Biochemist: The target is a SiaC family regulatory phosphoprotein domain-containing protein from Bacteroidota.

Its sequence: MLYYKESTKETPIVSLNPDKGVFLIDGNCESESPDEFFTEITNWINNYSRNPQETTTLTINLGGINISSSKYLLNIIYQLEDLHKENFKVRIRWVYKNGEDGNYELGKDYNEMVSIPFEFIETVENFVSNI

The starting minibinder: MRAAGGSPAARRRALEVRKAVWIEPTELRLRRAGDPEPSPEAVRREIIRNPPKDPELLRELLA

Co-folded model of the target and the binder:
């Protein structure tokens, strides 16, 4: 079942398409109480992981991110690492703006923690996919 | 020259997020290994055994 959540000032757009194995997290992750927001996502991914697509692609395009949210995002990435270790193909597309506040470096840090291949995608404006 | 697009405060805030992303998995590994409340020194030693590739981040983690 497709999961979709609109963005707020403090939480990103989330789009999780189980039929295509295509996931998107796009926007700010700056909620002071992020637990319920991310728990809903991690529960959905846990259920997807019982019968996943052969290939799963997560695109991450962060705005601002706080410490609490960064830890929940790491947990999401670890859920996908579990799929990757079960021999499903997993790919992460990390979107960043050149010269910005450490977003590229954060993506590199996450990449060092898992065996999932990352594709780093530079953009000069807001990443709005017309896919 | 300063990097384009970032203030010193924004760069420091980003660095604190990166430090947290490294510290939490390290603490979790130590808890699983039998240290239920790892000290900062234990965390630093474990980071030294498995360091980040970015030397600025490593310095900040060990400071």
């Amino acid at each position: 079942m497709l999961y979709y959540k609109e963005s707020t000032k403090e939480t990103p757009i989330v789009s999780l398409n189980p039929d295509k194995g295509v996931f998107l997290i796009d926007g700010n992750c700056e909620s002071e109480s992020p637990d319920e927001f991310f728990t809903e996502i991690t529960n959905w991914i846990n259920n997807y992981s019982r019968n996943p697509q052969e290939t799963t692609t997560l695109t991450i395009n962060l705005g601002g991110i706080n410490i609490s949210s960064s830890k929940y995002l790491l947990n999401i990435i670890y859920q996908l690492e579990d799929l990757h270790k079960e021999n499903f193909k997993v790919r992460i597309r990390w979107v960043y703006k050149n010269g910005e506040d450490g977003n590229y470096e954060l993506g590199k840090d996450y990449n060092e923690m898992v065996s999932i291949p990352f594709e780093f995608i530079e953009t000069v404006e807001n990443f709005v996919s017309n896919i | 020259m300063r990097a384009a697009g970032g203030s010193p405060a924004a760069r420091r805030r980003a660095l604190e997020v990166r430090k947290a992303v490294w510290i939490e998995p390290t603490e979790l590994r130590l808890r699983r290994a039998g240290d239920p409340e790892p000290s900062p020194e234990a965390v630093r030693r474990e980071i030294i055994r498995n360091p980040p590739k970015d030397p600025e981040l490593l310095r900040e983690l060990l400071a």

Structural biologist: All structures and binding outcomes here are computed predictions, not measurements.

Biochemist: What does V21D do in the first round?

Structural biologist: Predicted affinity is far lower. Val21, on the binder's first helix, rests against the target's Ser70, Tyr110 and Met113, and with aspartate the model finds no reliable placement for the binder. Burying a charge against that largely nonpolar patch is probably costly. The starting design remains our template.

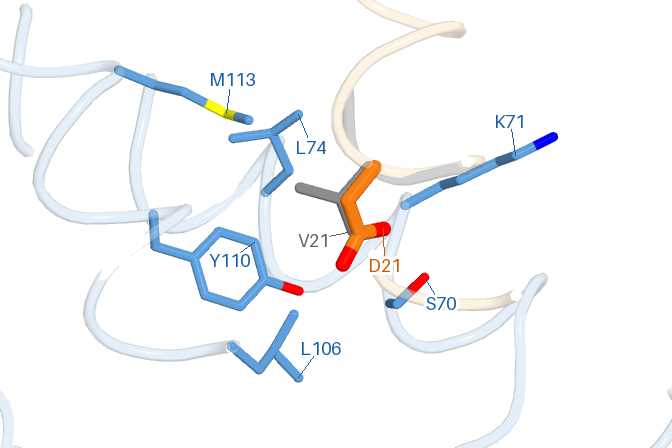
V21D overlaid on the earlier pose, with the old side chain gray, the new one orange and target residues, including Ser70, Tyr110 and Met113, blue. Dashes in these pictures mark polar contacts in a single prediction; only those that persist from model to model count as bonds in the text.

Biochemist: And W22Y/P52R?

Structural biologist: That pair underperforms badly in silico. Binder Trp22 lies across the target's Asp109, Glu112 and Met113, while Pro52, in a binder loop, only grazes Glu112. The variant cannot be placed with confidence. Tyrosine may fail to replace the broad indole surface, but neither replacement is tested alone.

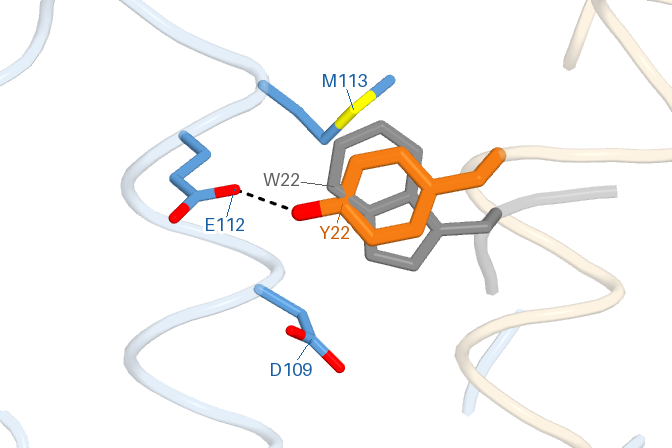
W22Y beside target Asp109, Glu112 and Met113.

Biochemist: How does V17I/E24A fare?

Structural biologist: It comes out ahead in the prediction and becomes the template. Binder Val17 touches the target's Asn66, Ile67 and Leu106; isoleucine exchanges Asn66 for Ile65, giving a more hydrophobic set of neighbours. Further along the helix, Ala24 still meets target Lys71, as the glutamate does. Better nonpolar packing is a plausible cause, though either replacement could contribute.

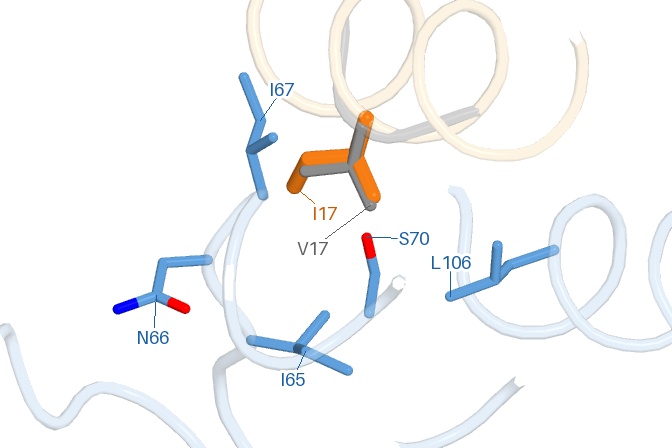
V17I among target Ile65, Asn66, Ile67 and Leu106.

Biochemist: What about A4S/K53H?

Structural biologist: Predicted affinity is about the same, so the template stays. Both positions are in binder loops. Ser4 brushes target Gly99, where alanine has no steady partner, and binder Met1 gains contact with the target's Gly102, Asn103 and Leu106, to no evident benefit. His53 keeps lysine's packing and backbone hydrogen bond with target Glu112, a bond that needs no particular side chain.

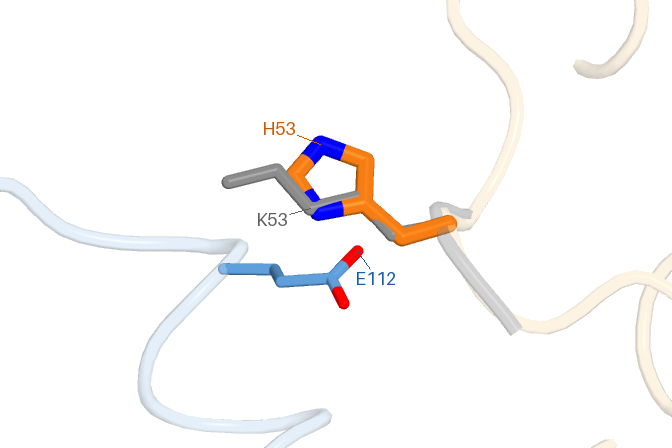
K53H next to target Glu112.

Biochemist: What happens with A14S/A20I?

Structural biologist: The binder is far less likely to bind, by the model. In the template's first helix, Ala14 skims target Asp101 and Gly102, and Ala20 sits against target Ile67. The variant has no dependable pose to inspect. A branched isoleucine may be too bulky beside Ile67, although the serine could share the blame.

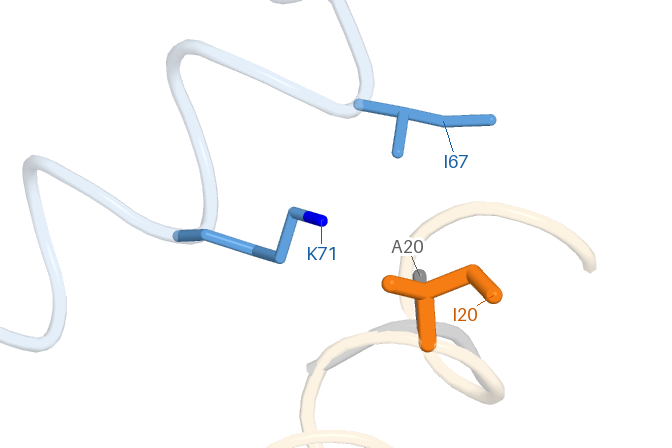
A20I with target Ile67 and Lys71.

Biochemist: And the round with V21I/L57I?

Structural biologist: It outperforms the template in silico, and both replacements are carried forward. Binder Ile21 keeps valine's contacts with target Ser70, Tyr110 and Met113 and also reaches Leu106. Next door, binder Trp22 gains a hydrogen bond to target Asp109. Position 57, on the binder's third helix, only grazes Asp109 with either side chain. The extra carbon at 21 may fill the patch better, but this round does not isolate it.

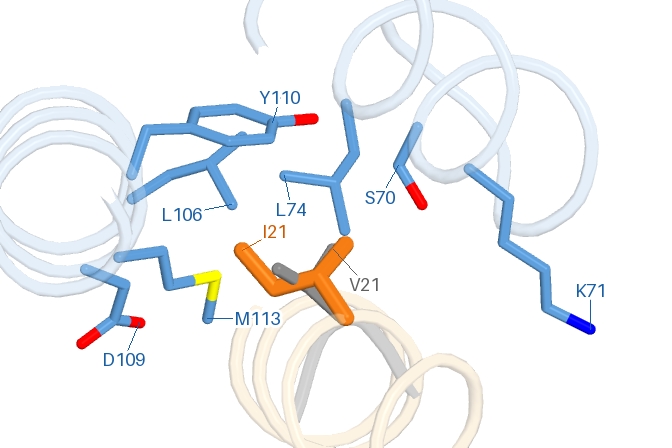
V21I among target Ser70, Leu106, Tyr110 and Met113.

Biochemist: What does P25D do?

Structural biologist: Predicted affinity is higher, and Asp25 joins the template. The proline leans on target Leu74, whereas aspartate hydrogen-bonds to target Tyr78 and packs against it and Met113. Further along, binder Leu28 now meets Tyr78, and binder Arg32 forms a salt bridge with target Asp82. Besides supplying a hydrogen-bond acceptor, the replacement removes a proline from within a helix, which may let the following turns settle against the target.

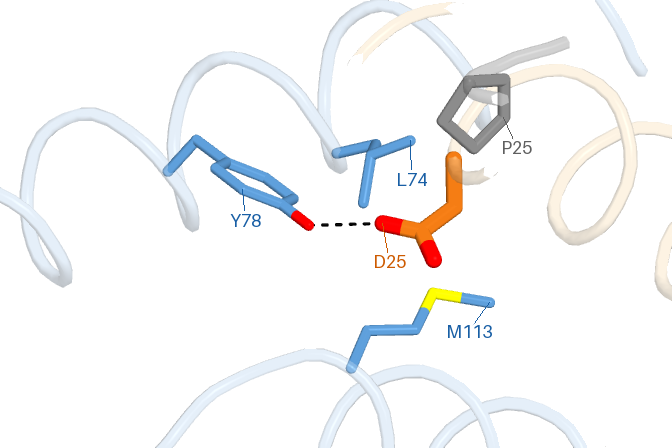
P25D with target Leu74, Tyr78 and Met113.

Biochemist: How about I21V/K53R?

Structural biologist: It comes out level in the prediction and is not kept. Back at valine, binder position 21 loses target Leu106, which binder Arg18 picks up. Arg53 preserves the loop's contacts with target Glu112. Valine thus looks adequate in this setting, a caution against crediting the earlier gain to Ile21 alone.

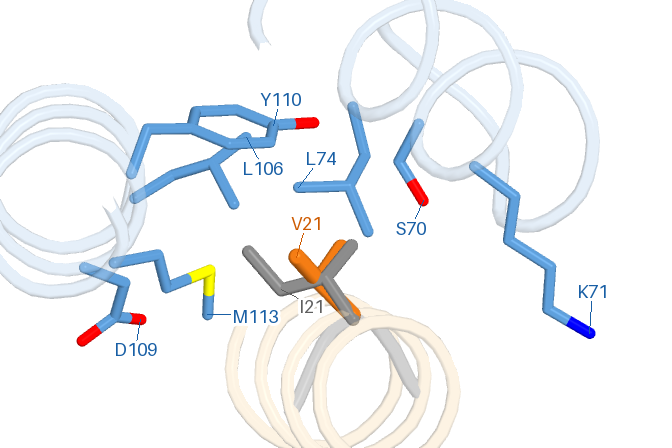
I21V near target Ser70, Leu106, Tyr110 and Met113.

Biochemist: And A14N?

Structural biologist: The model finds binding about as likely as before. The binder's asparagine skims target Glu100 as well as Asp101 and Gly102, which alanine already brushes. This position seems to lie at the rim, where a modest polar side chain fits without adding much.

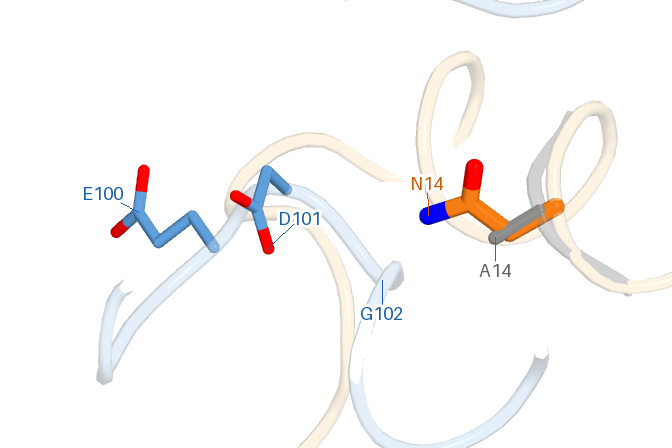
A14N beside target Glu100, Asp101 and Gly102.

Biochemist: What comes of A3L/S7N?

Structural biologist: Performance in silico is essentially unchanged. Binder Ala3 has no steady partner, while leucine lies against the target's Ile65, Gly102 and Asn103. Binder Asn7 loses serine's faint touch on target Asp101. The added packing brings no clear advantage, perhaps because ordering a loose terminal loop has its own cost.

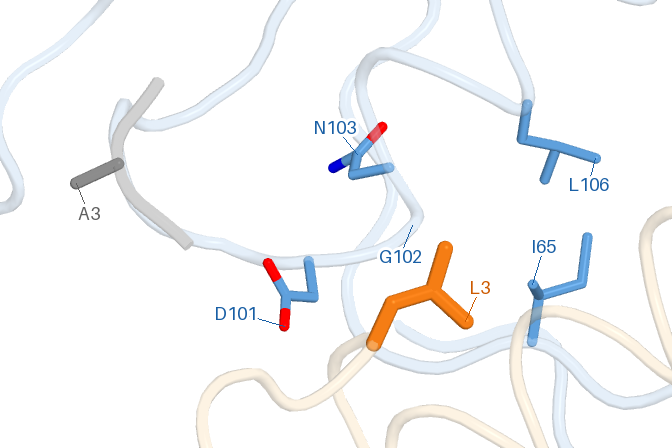
A3L near target Ile65, Gly102 and Asn103, with the old binder overlaid on the new pose.

Biochemist: How does I17T/A20R do?

Structural biologist: It comes out far behind in the prediction. The template's Ile17 nestles against target Ile65 and Leu106, and its Ala20 against Ile67; the variant yields no trustworthy pose. Threonine shrinks a hydrophobic contact and adds a hydroxyl, while arginine brings bulk and charge to a nonpolar neighbour. Either could be responsible, though both rounds that enlarge Ala20 fare badly.

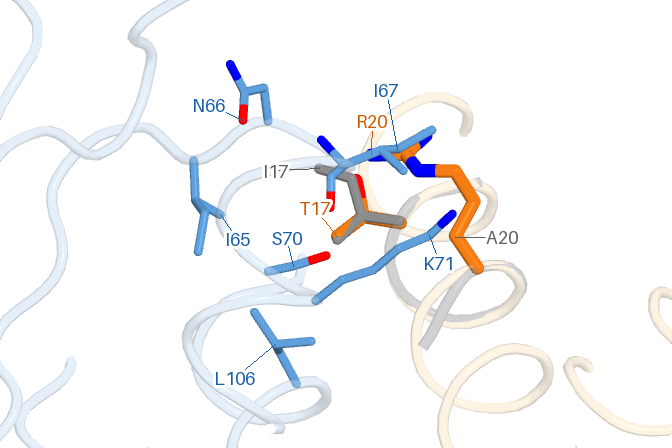
I17T/A20R overlaid on the earlier pose, near target Ile65, Ile67 and Leu106.

Biochemist: What about A24W/L28M?

Structural biologist: Predicted affinity hardly moves, and the template stands. Binder Trp24 meets target Lys71 just as alanine does, and Met28 takes over leucine's contact with target Tyr78. Binder Ile21 trades target Leu106 for Lys71, and the salt bridge from binder Arg32 disappears. Position 24 apparently has room for a large ring.

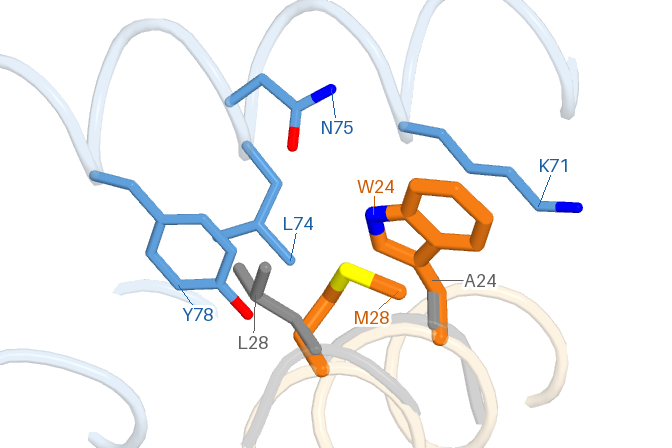
A24W/L28M along target Lys71, Leu74, Asn75 and Tyr78.

Biochemist: And I21L/R29Y?

Structural biologist: That roughly ties with the template in silico. Binder Leu21 holds on to target Tyr110 and Met113 but exchanges Ser70 and Leu106 for Leu74. Binder Arg29 hydrogen-bonds to the backbone of Met113, whereas tyrosine finds no steady partner. The Arg32 salt bridge also goes, while binder Ile17 gains target Ile67 and binder Leu28 gains Leu74. New nonpolar packing may offset the polar losses.

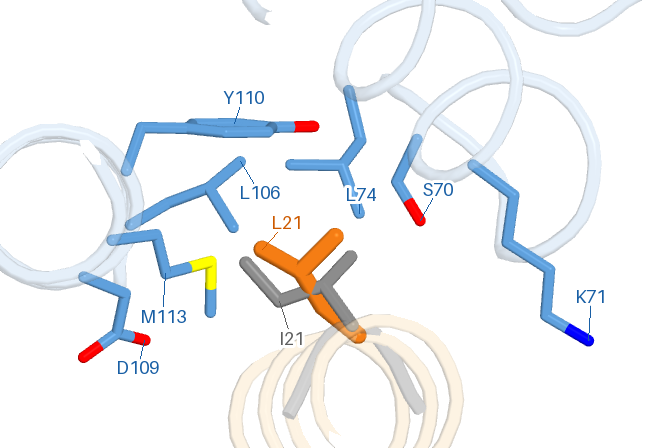
I21L among target Leu74, Leu106, Tyr110 and Met113.

Biochemist: What is the result for A14M/R18E?

Structural biologist: By the model, binding is much less likely. Binder Arg18 lies along target Glu105 and forms a salt bridge with Asp109, so glutamate would face acids with a like charge. Repulsion is the natural inference, but there is no reliable pose to confirm it. Methionine might also crowd the target's Asp101 and Gly102, which binder Ala14 only skims.

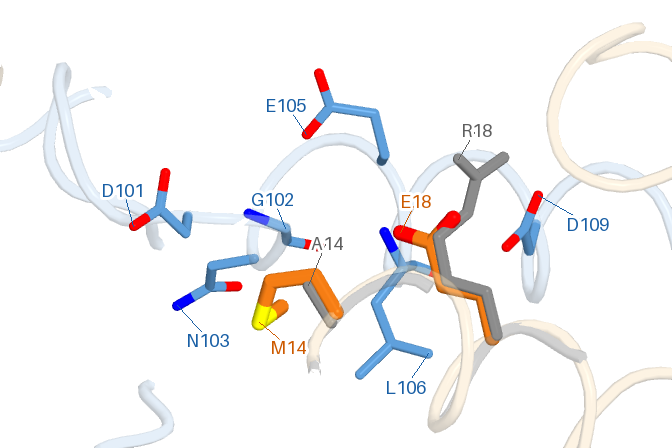
A14M/R18E overlaid on the earlier pose, near target Asp101, Gly102, Glu105 and Asp109.

Biochemist: How about R2K/A3H?

Structural biologist: The prediction is much the same as for the template. Neither original binder residue has a lasting contact. Lys2 just brushes target Gly99, and His3 brushes Gly99 and Glu100, again suggesting that this end of the binder contributes little.

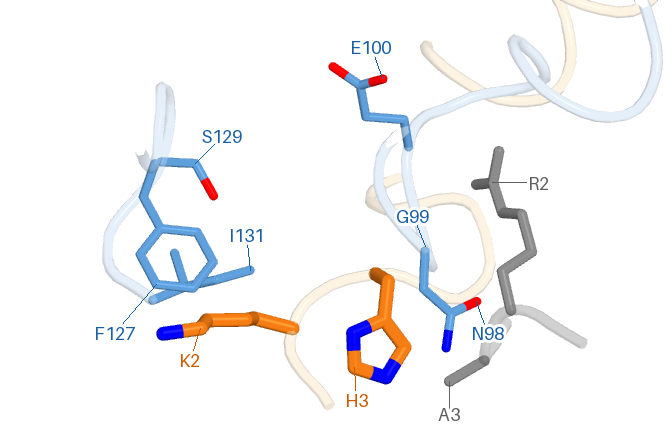
R2K/A3H near target Gly99 and Glu100, with the old binder overlaid on the new pose.

Biochemist: What does A24I/R29M give?

Structural biologist: It underperforms in silico. Binder Ile24 still touches target Lys71, Met29 loses arginine's hydrogen bond to the target's Met113 backbone, and binder Arg18 regains target Leu106. The lost bond may matter, yet the round containing R29Y loses it without a net penalty, and the one containing A24W tolerates greater bulk. The contacts do not fully explain this drop.

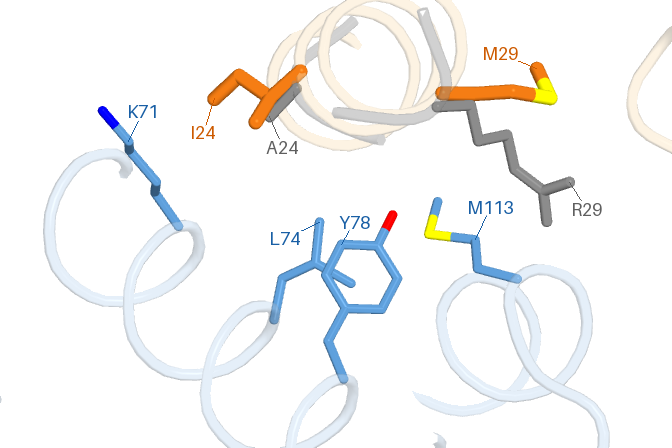
A24I/R29M with target Lys71, Leu74, Tyr78 and Met113.

Biochemist: And I21F?

Structural biologist: Predicted affinity is much lower. The binder's phenylalanine keeps target Leu106, Tyr110 and Met113, loses Ser70 and adds Leu74 and Asp109. The Arg32 salt bridge is lost too, but other rounds absorb that loss. Since valine, isoleucine and leucine are all accommodated, the rigid ring is probably too large or poorly shaped for this site.

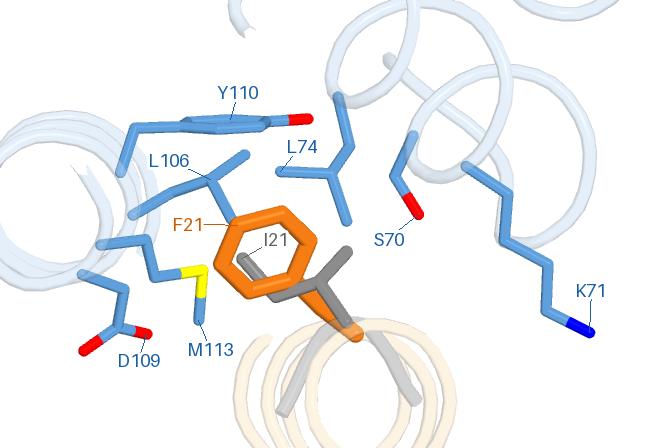
I21F among target Leu74, Leu106, Asp109, Tyr110 and Met113.

Biochemist: Which design is best overall?

Structural biologist: The template carrying V17I/V21I/E24A/P25D/L57I, which comes out far ahead of the start in the prediction and has a confidently modelled interface.

Its sequence: MRAAGGSPAARRRALEIRKAIWIADTELRLRRAGDPEPSPEAVRREIIRNPPKDPEILRELLA

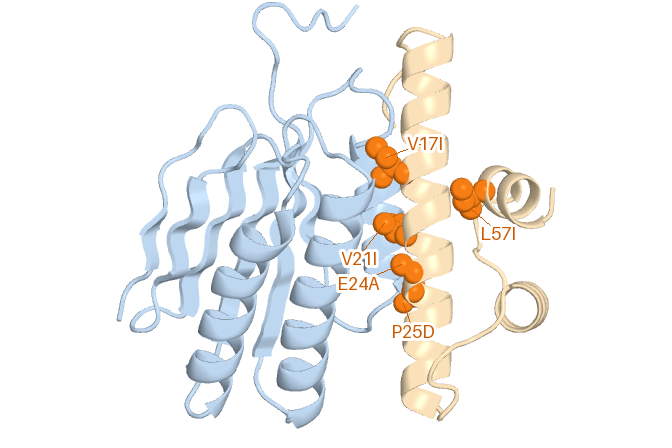
The final complex, with the target pale blue, the binder pale orange and side chains that differ from the start as orange spheres.

Biochemist: So what does this target want from a binder?

Structural biologist: The predictions favor a helix with an aliphatic centre and polar partners around it. Binder Ile17 meets target Ile65 and Leu106, and a medium aliphatic side chain at 21 sits against Tyr110 and Met113. Alanine at 20 appears to suit the approach to target Ile67. The binder's positive Arg18 and broad Trp22 engage target Asp109, while Asp25 accepts a hydrogen bond from target Tyr78, with nonpolar Leu28 alongside. Binder Arg29 and Arg32 add polar links that seem less essential, and position 53 holds target Glu112 through a backbone bond with any of the side chains tried.

The clearest things to avoid are an acid or a phenyl ring at 21 and proline at 25. Paired replacements also argue, less directly, against a polar residue at 17, a negative charge at 18, bulk at 20 and a smaller ring at 22. Extra contacts from the binder's N-terminal loop bring no predicted gain.